# Substitutions in a nanobody against an ABM domain-containing protein

The target was an ABM domain-containing protein from Spirochaetota.

Target sequence: MYVIIVDIIVKDGFEDRYRDAVMIHARTCLSLEESCLRFDVLQAPGDARRFTLCEAYPDEATFMNVHRKTAHFERYLETTTAWVQSKDARTFTRLYPED

Starting nanobody, numbered sequentially: QVQLVESGGGLVQAGGSLRLSCAASGLSDNNVFIGWFRQAPGKEREFVAAIPWSGRTSYADSVKGRFTISRDNSKNTQYLQMNSLKPEDTAVYYCAAYEFDGDGSGRYSVYWGQGTQVTVSS

Computed backbone of the complex, before any changes:
Amino acid sequence: MYVIIVDIIVKDGFEDRYRDAVMIHARTCLSLEESCLRFDVLQAPGDARRFTLCEAYPDEATFMNVHRKTAHFERYLETTTAWVQSKDARTFTRLYPED
Amino acid sequence: QVQLVESGGGLVQAGGSLRLSCAASGLSDNNVFIGWFRQAPGKEREFVAAIPWSGRTSYADSVKGRFTISRDNSKNTQYLQMNSLKPEDTAVYYCAAYEFDGDGSGRYSVYWGQGTQVTVSS
Repeated sequence: MYVIIVDIIVKDGFEDRYRDAVMIHARTCLSLEESCLRFDVLQAPGDARRFTLCEAYPDEATFMNVHRKTAHFERYLETTTAWVQSKDARTFTRLYPED
Repeated sequence: QVQLVESGGGLVQAGGSLRLSCAASGLSDNNVFIGWFRQAPGKEREFVAAIPWSGRTSYADSVKGRFTISRDNSKNTQYLQMNSLKPEDTAVYYCAAYEFDGDGSGRYSVYWGQGTQVTVSS
């Protein structure tokens, strides 16, 4: 299983707008993509600008060629890109729990 | 390193047209154009237009029917054709791209061009 951890810091004053947009995006992914197996949206308890996304897909090809090409992923980028200060992603093969 | 260079801005009378270009250099397999944004003085940077992977174009409501986005993949260039320009279209226009580095230490960086000024006089 392919796991992606995305760390996001939003610009000052965009915390609520980003939270609302990314929560819609997460629900849309889980509802419309059979291959979106996990989408956690996390916010740091001490810093409202800091978000972490934990996403899971069957494999890298599904993430790269299906998820990133969905209309809702493209709308998410269009909506949120100007609000983001930094965005970093780390990718993993999940070793446990087993698939 | 990815560099984005906007061009084609200038001064135009209301009702006129301009064509903006965004040329990318230093592209890798991890680079994806997002689209065009603009920022008027004292305002937030806002989305204008995109031509995504799916090929379905997207436009902000304020520019629909007047602006057309296109791309030339052989030149790694996107174009924004702006027709029926209005004074409220006056802004610095930016293109954006992102890089996704999937090697486990991944960078998901957004790159902006330096911008090109568009000024629409009444």

All structures were modelled, and every effect on binding is a prediction, not a measurement.

## Step 1. A50→K

The CDR2 substitution A50→K was computed to be strongly unfavorable. A50 had rested against target E78, and the variant could not be placed reliably. Lysine can pair with glutamate, but this site may have lacked room for its long side chain.

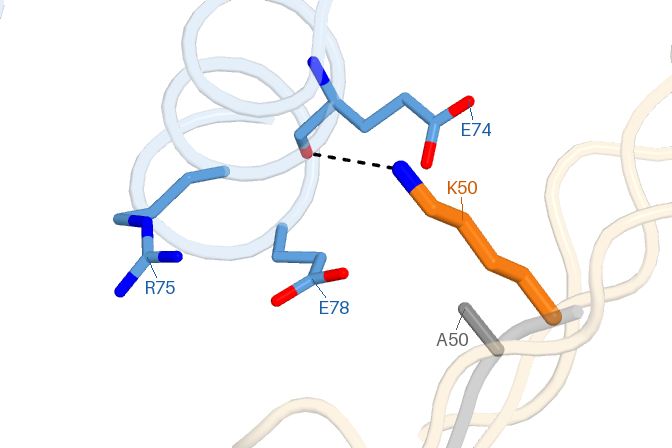
A50→K near target E74, R75 and E78, with the old side chain gray, the new one orange and target residues blue. These views use one predicted model apiece and draw its polar contacts as dashes; only those that persist from model to model count as bonds in the text.

## Step 2. R107→N

R107→N, in CDR3, scored below the parent. The arginine had only grazed target D88 and A89, yet its replacement left no dependable binding mode. Such marginal contacts did not explain the loss.

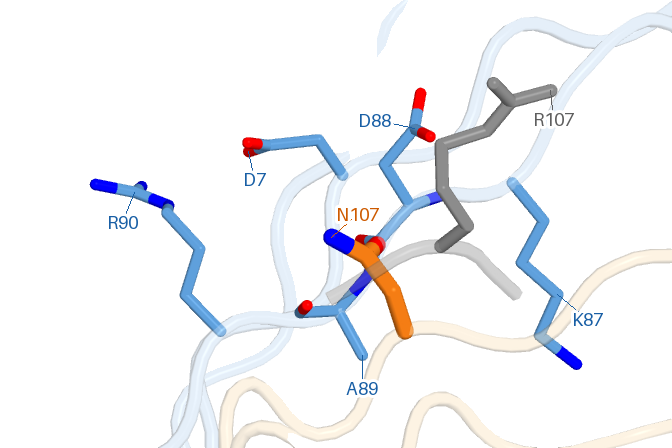
R107→N, overlaid on the parent's pose, near target D88, A89 and R90.

## Step 3. V32→Q and S54→F

Together, V32→Q in CDR1 and S54→F in CDR2 were heavily disfavored by the calculation. V32 had brushed target R68, while S54 had hydrogen-bonded to target E74. The variant's position was uncertain. Phenylalanine lacks the hydroxyl for that bond, but the effects of the two substitutions could not be separated.

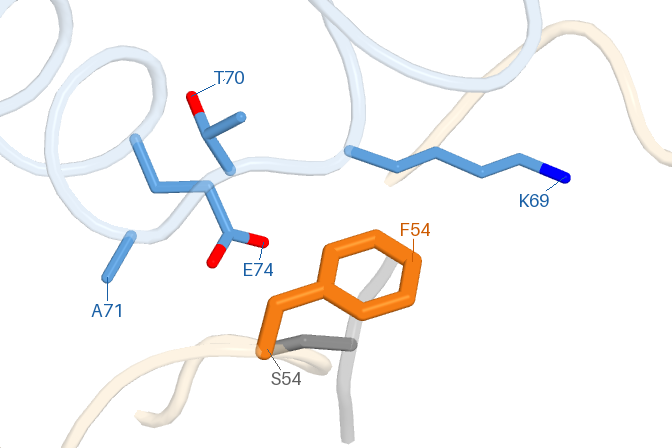
S54→F beside target K69, T70, A71 and E74.

## Step 4. F100→A and Y108→Q

With F100→A and Y108→Q in CDR3, the modelled interaction became much weaker. F100 had lain against target F63, M64, A89 and T91, and Y108 against target strand residues K87, D88 and A89. No convincing complex emerged, possibly because removing both rings uncovered a largely nonpolar patch.

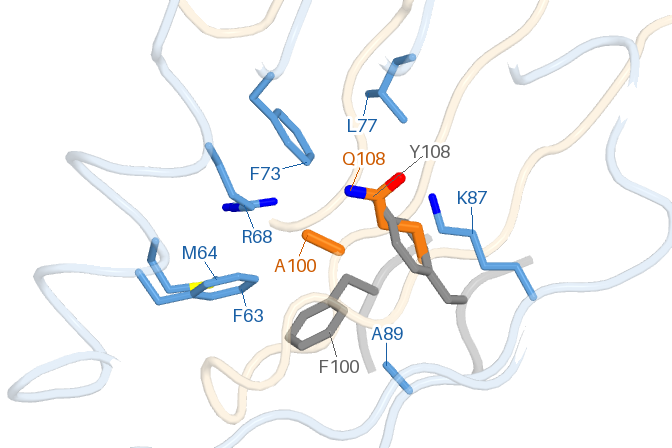
F100→A and Y108→Q, overlaid on the parent's pose, near target F63, M64, K87 and A89.

## Step 5. Y98→F

Y98→F, in CDR3, scored far below the parent. Y98 had hydrogen-bonded to target R68 and packed against target L77, whereas the variant had no well-defined placement. Phenylalanine keeps the ring and loses only the hydroxyl, which suggested that this polar group mattered.

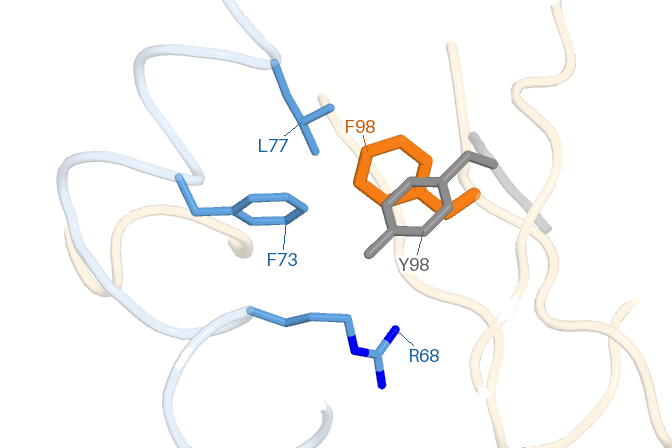
Y98→F, overlaid on the parent's pose, near target R68, F73 and L77.

## Step 6. P52→Y

P52→Y, in CDR2, was favored by the calculation and was carried forward. Proline had contacted target E74. Tyrosine kept that contact and reached target E78, one helical turn away, both packing against it and hydrogen-bonding to it. These gains apparently outweighed the loss of packing by binder A50, F100 and Y108 against target E78, A89 and D88, respectively.

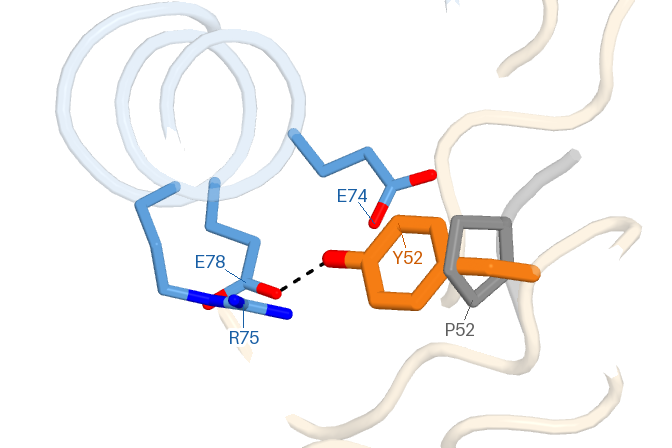
P52→Y beside target E74, R75 and E78.

## Step 7. Y108→K

The Y108→K variant was expected to be a much weaker binder than the new parent. The CDR3 tyrosine had leaned on target K87 and A89, and the lysine variant could not be positioned with confidence. Losing the flat ring, or bringing a positive charge near target K87, may have been responsible.

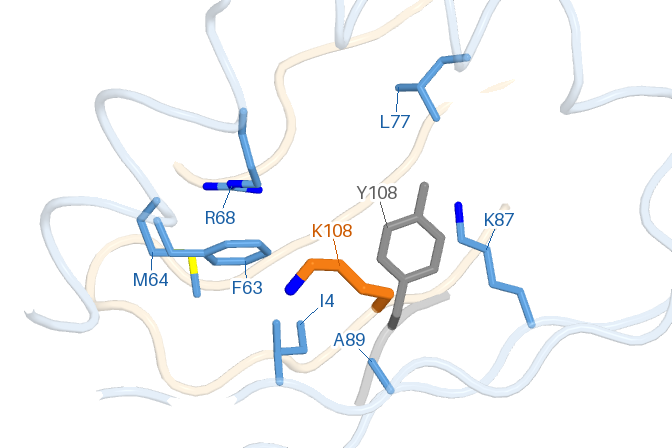
Y108→K, overlaid on the parent's pose, near target F63, K87 and A89.

## Step 8. V110→Y

V110→Y, in CDR3, was computed to be unfavorable. Valine had sat against target T81, but tyrosine found no stable contact and the nanobody shifted. Binder F37 left target T81 and A82, where binder F47 took over; binder E44 left target F14, and binder N30 met target M64. The ring was probably too bulky for the original arrangement.

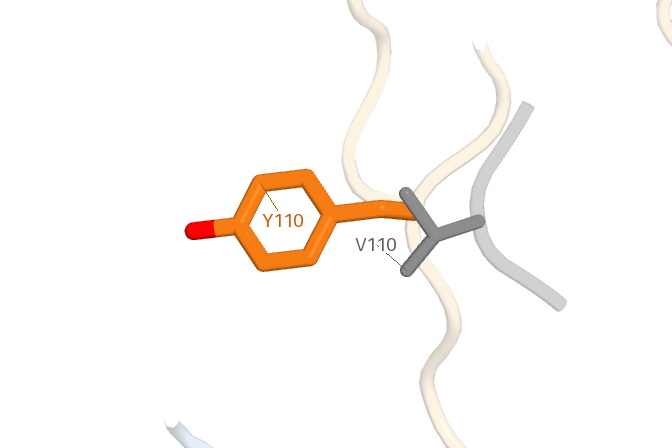
V110→Y, with the parent overlaid on the new pose and no target residue close enough to draw.

## Step 9. S58→Y and R107→A

Combining S58→Y in CDR2 with R107→A in CDR3 made the modelled interaction far weaker. S58 had hydrogen-bonded to target E78, and R107 had lightly touched target D88 and A89. The variant gave no trustworthy pose, and neither substitution could be blamed alone.

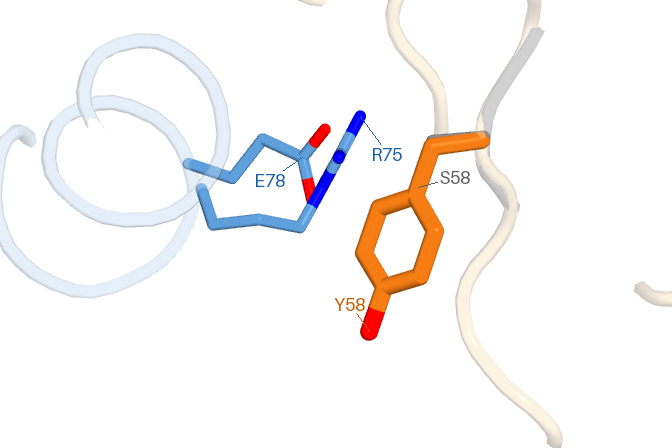
S58→Y, overlaid on the parent's pose, near target R75 and E78.

## Step 10. Y52→R

Y52→R, in CDR2, was strongly disfavored by the calculation. Tyrosine had covered target E74 and E78 and hydrogen-bonded to the latter, while the arginine variant's placement was unresolved. A charge complementary to these glutamates seemed no substitute for the ring, perhaps partly because target R75 lay alongside them.

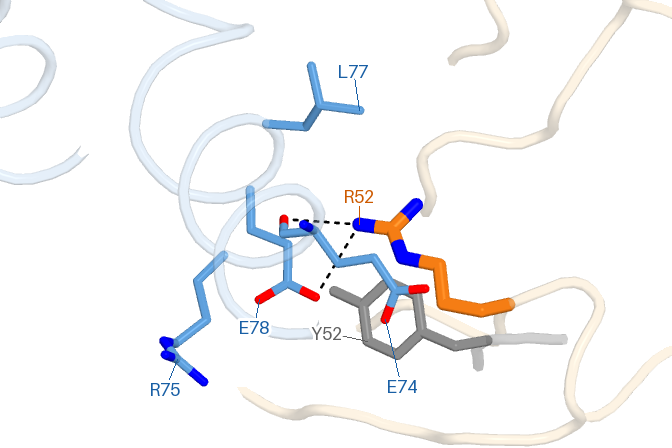
Y52→R beside target E74, R75, L77 and E78.

## Step 11. W53→Q and R107→F

The pair W53→Q in CDR2 and R107→F in CDR3 scored far below the parent. W53 had held no persistent contact in that parent, and R107 had only skimmed target D88 and A89. No reliable complex was obtained, and the contacts offered no explanation.

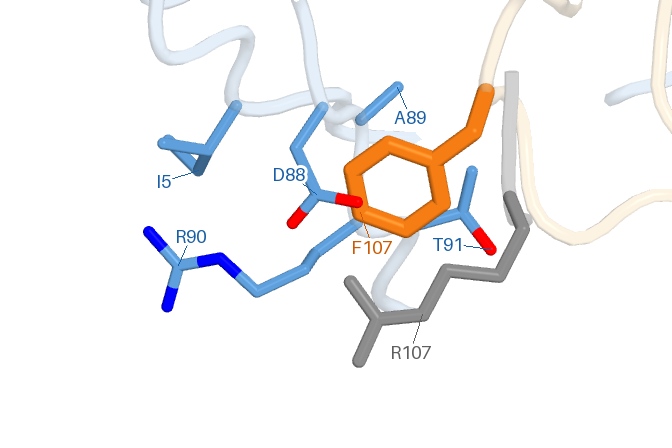
R107→F, overlaid on the parent's pose, near target D88, A89, R90 and T91.

## Step 12. Y108→W and V110→L

With Y108→W and V110→L in CDR3, the modelled interaction became stronger, and both joined Y52 in the parent. Y108 had contacted target K87 and A89; W108 packed against A89 and formed a backbone-to-backbone hydrogen bond with it. L110 kept valine's contact with target T81, extended to target V84 and K87, and made a similar backbone bond with K87.

Binder G106 also paired with the backbone of target T91, and binder W53 met target R68, although binder R45 approached the like-charged target K11. The backbone bonds suggested that CDR3 had settled along the edge of the target strand. Neither substitution could be credited separately.

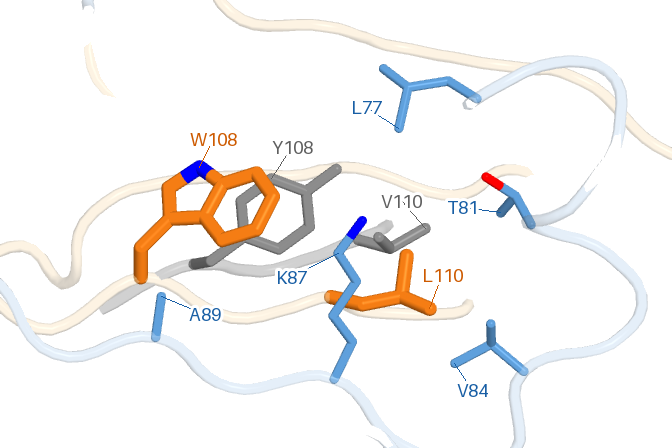
Y108→W and V110→L beside target T81, V84, K87 and A89.

## Step 13. W53→F and S109→Y

The variant with W53→F in CDR2 and S109→Y in CDR3 was expected to be a weaker binder. W53 had rested on target R68, and S109 had hydrogen-bonded to target D88. Neither replacement held a lasting contact, and binder L110 lost its packing and backbone bond with target K87, suggesting that the strand pairing had loosened.

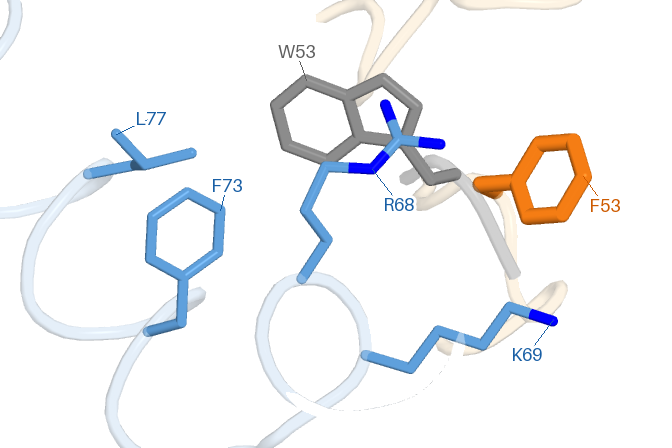
W53→F beside target R68, K69, F73 and L77.

## Step 14. W53→F

W53→F alone scored about level with the parent and was not retained. Packing against target R68 gave way to a glancing contact with target K69. In possible compensation, binder N30 reached target M64 and binder W108 reached target I4 and V6. The loss in step 13 therefore appeared to stem from S109→Y, alone or in combination.

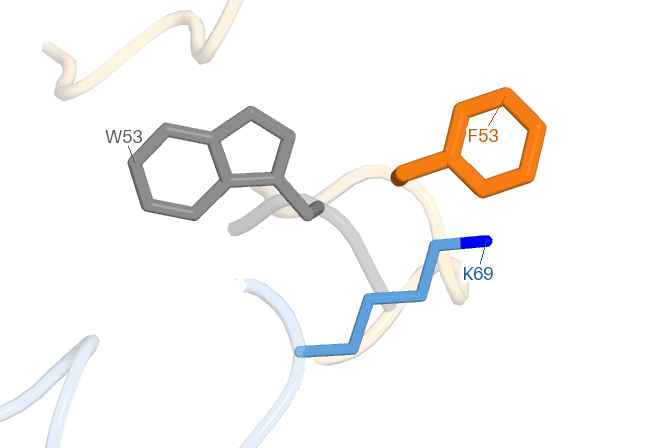
W53→F near target K69, with the parent overlaid on the new pose.

## Step 15. S58→W

S58→W, in CDR2, was computed to be roughly neutral, and the parent was kept. Serine had hydrogen-bonded to target E78; tryptophan instead bonded to target E74 and lay across target A71, E74 and R75. Binder Y98 gained a hydrogen bond to target K87, but binder Y52 lost its bond to E78. The new contacts may simply have offset those surrendered.

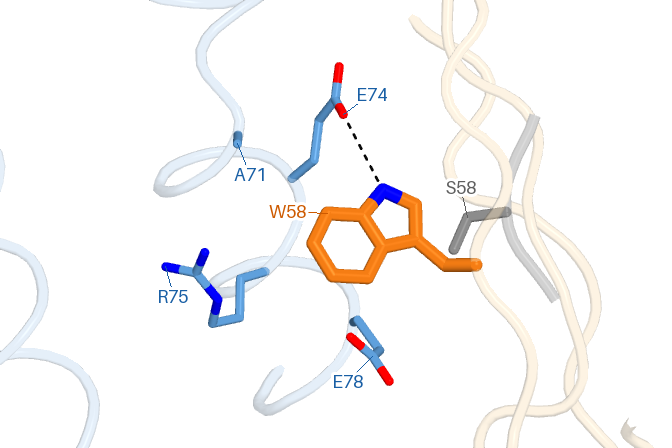
S58→W beside target A71, E74, R75 and E78.

## Step 16. F33→M

F33→M, in CDR1, scored above the parent and was adopted. Phenylalanine had made no consistent target contact, and methionine only just reached target L77. So faint a contact explained little, although a flexible side chain might have let neighboring binder residues fit more closely.

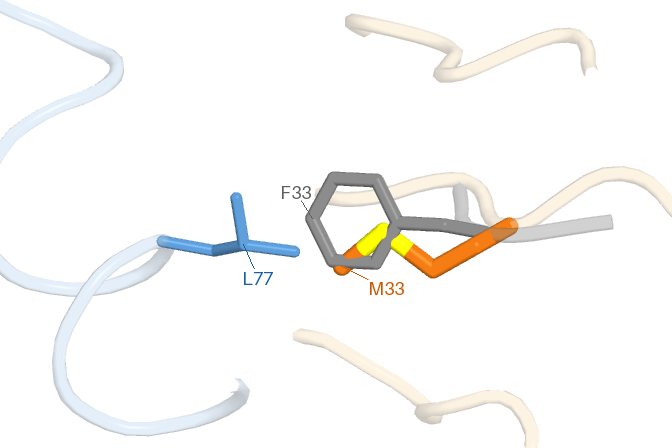
F33→M beside target L77.

## Step 17. W53→F

In the parent carrying M33, W53→F was disfavored by the calculation. Here tryptophan had packed against target R68, K69, F73 and L77, whereas phenylalanine scarcely reached K69. Binder Y98 also lost its hydrogen bond and packing with target T81, while binder N30 and W108 gained contacts with target R68, and binder R56 with target A71. The contrast with step 14 suggested that the larger ring mattered once it was more fully engaged.

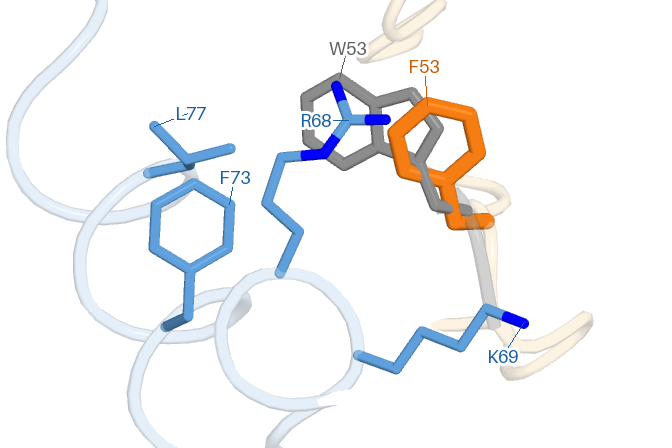
W53→F beside target R68, K69, F73 and L77.

## Step 18. Y52→E

Y52→E, in CDR2, was computed to be highly unfavorable. Tyrosine had lain on target E74 and hydrogen-bonded to target E78. Glutamate formed a salt bridge with target R75 but pressed its negative charge against both acids, a likely source of repulsion. Binder W53 lost target R68, and binder S54 lost target K69 and E74. New packing by binder I34 and A50 did not compensate.

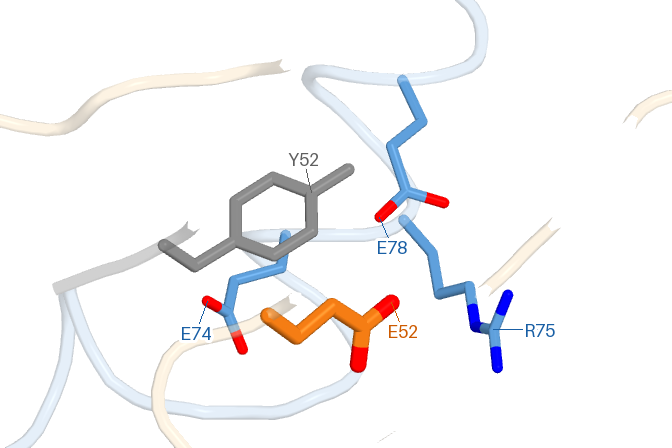
Y52→E beside target E74, R75 and E78.

## Final design

The best design arose in step 16 and carried F33→M, P52→Y, Y108→W and V110→L. It was expected to be a much stronger binder than the starting nanobody, and its interface was predicted with confidence.

Final sequence: QVQLVESGGGLVQAGGSLRLSCAASGLSDNNVMIGWFRQAPGKEREFVAAIYWSGRTSYADSVKGRFTISRDNSKNTQYLQMNSLKPEDTAVYYCAAYEFDGDGSGRWSLYWGQGTQVTVSS

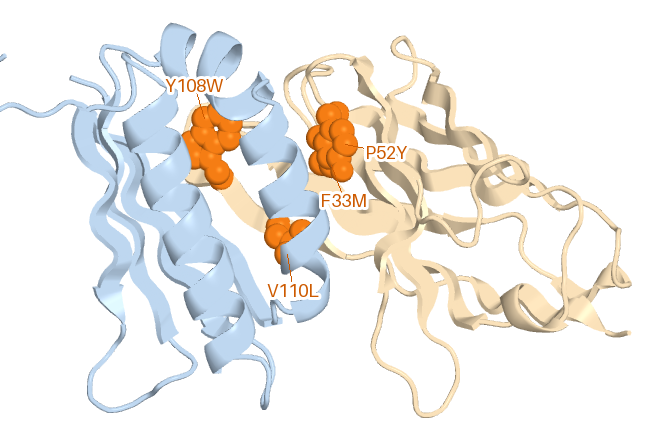
The final complex, with the target pale blue, the binder pale orange and side chains differing from the start shown as orange spheres.

## What the predictions favored against this target

At target E74 and E78, the predictions favored neutral hydrogen-bond donors: tyrosine at binder position 52, accompanied by S54 and S58, with binder R56 adding a salt bridge to E74. Nearby, they preferred methionine to phenylalanine at binder position 33 and, in that setting, tryptophan at 53 against target R68, K69, F73 and L77.

In CDR3, they favored the hydroxyl-bearing ring of Y98, aromatics at 100 and 108 over target F63, M64 and A89, a small polar residue at 109 facing target D88, and an aliphatic residue at 110. W108 and L110 were favored as a pair, alongside backbone bonds to target K87, A89 and T91. Binder framework residues F37, E44, R45, F47 and W112 also lined the interface but were never varied.

The calculations argued against charged replacements at binder position 52, lysine at 50 or 108, phenylalanine at 98 and tyrosine at 110. They also favored keeping binder R107, since every variant lacking it scored below its parent, although only R107→N tested that position alone.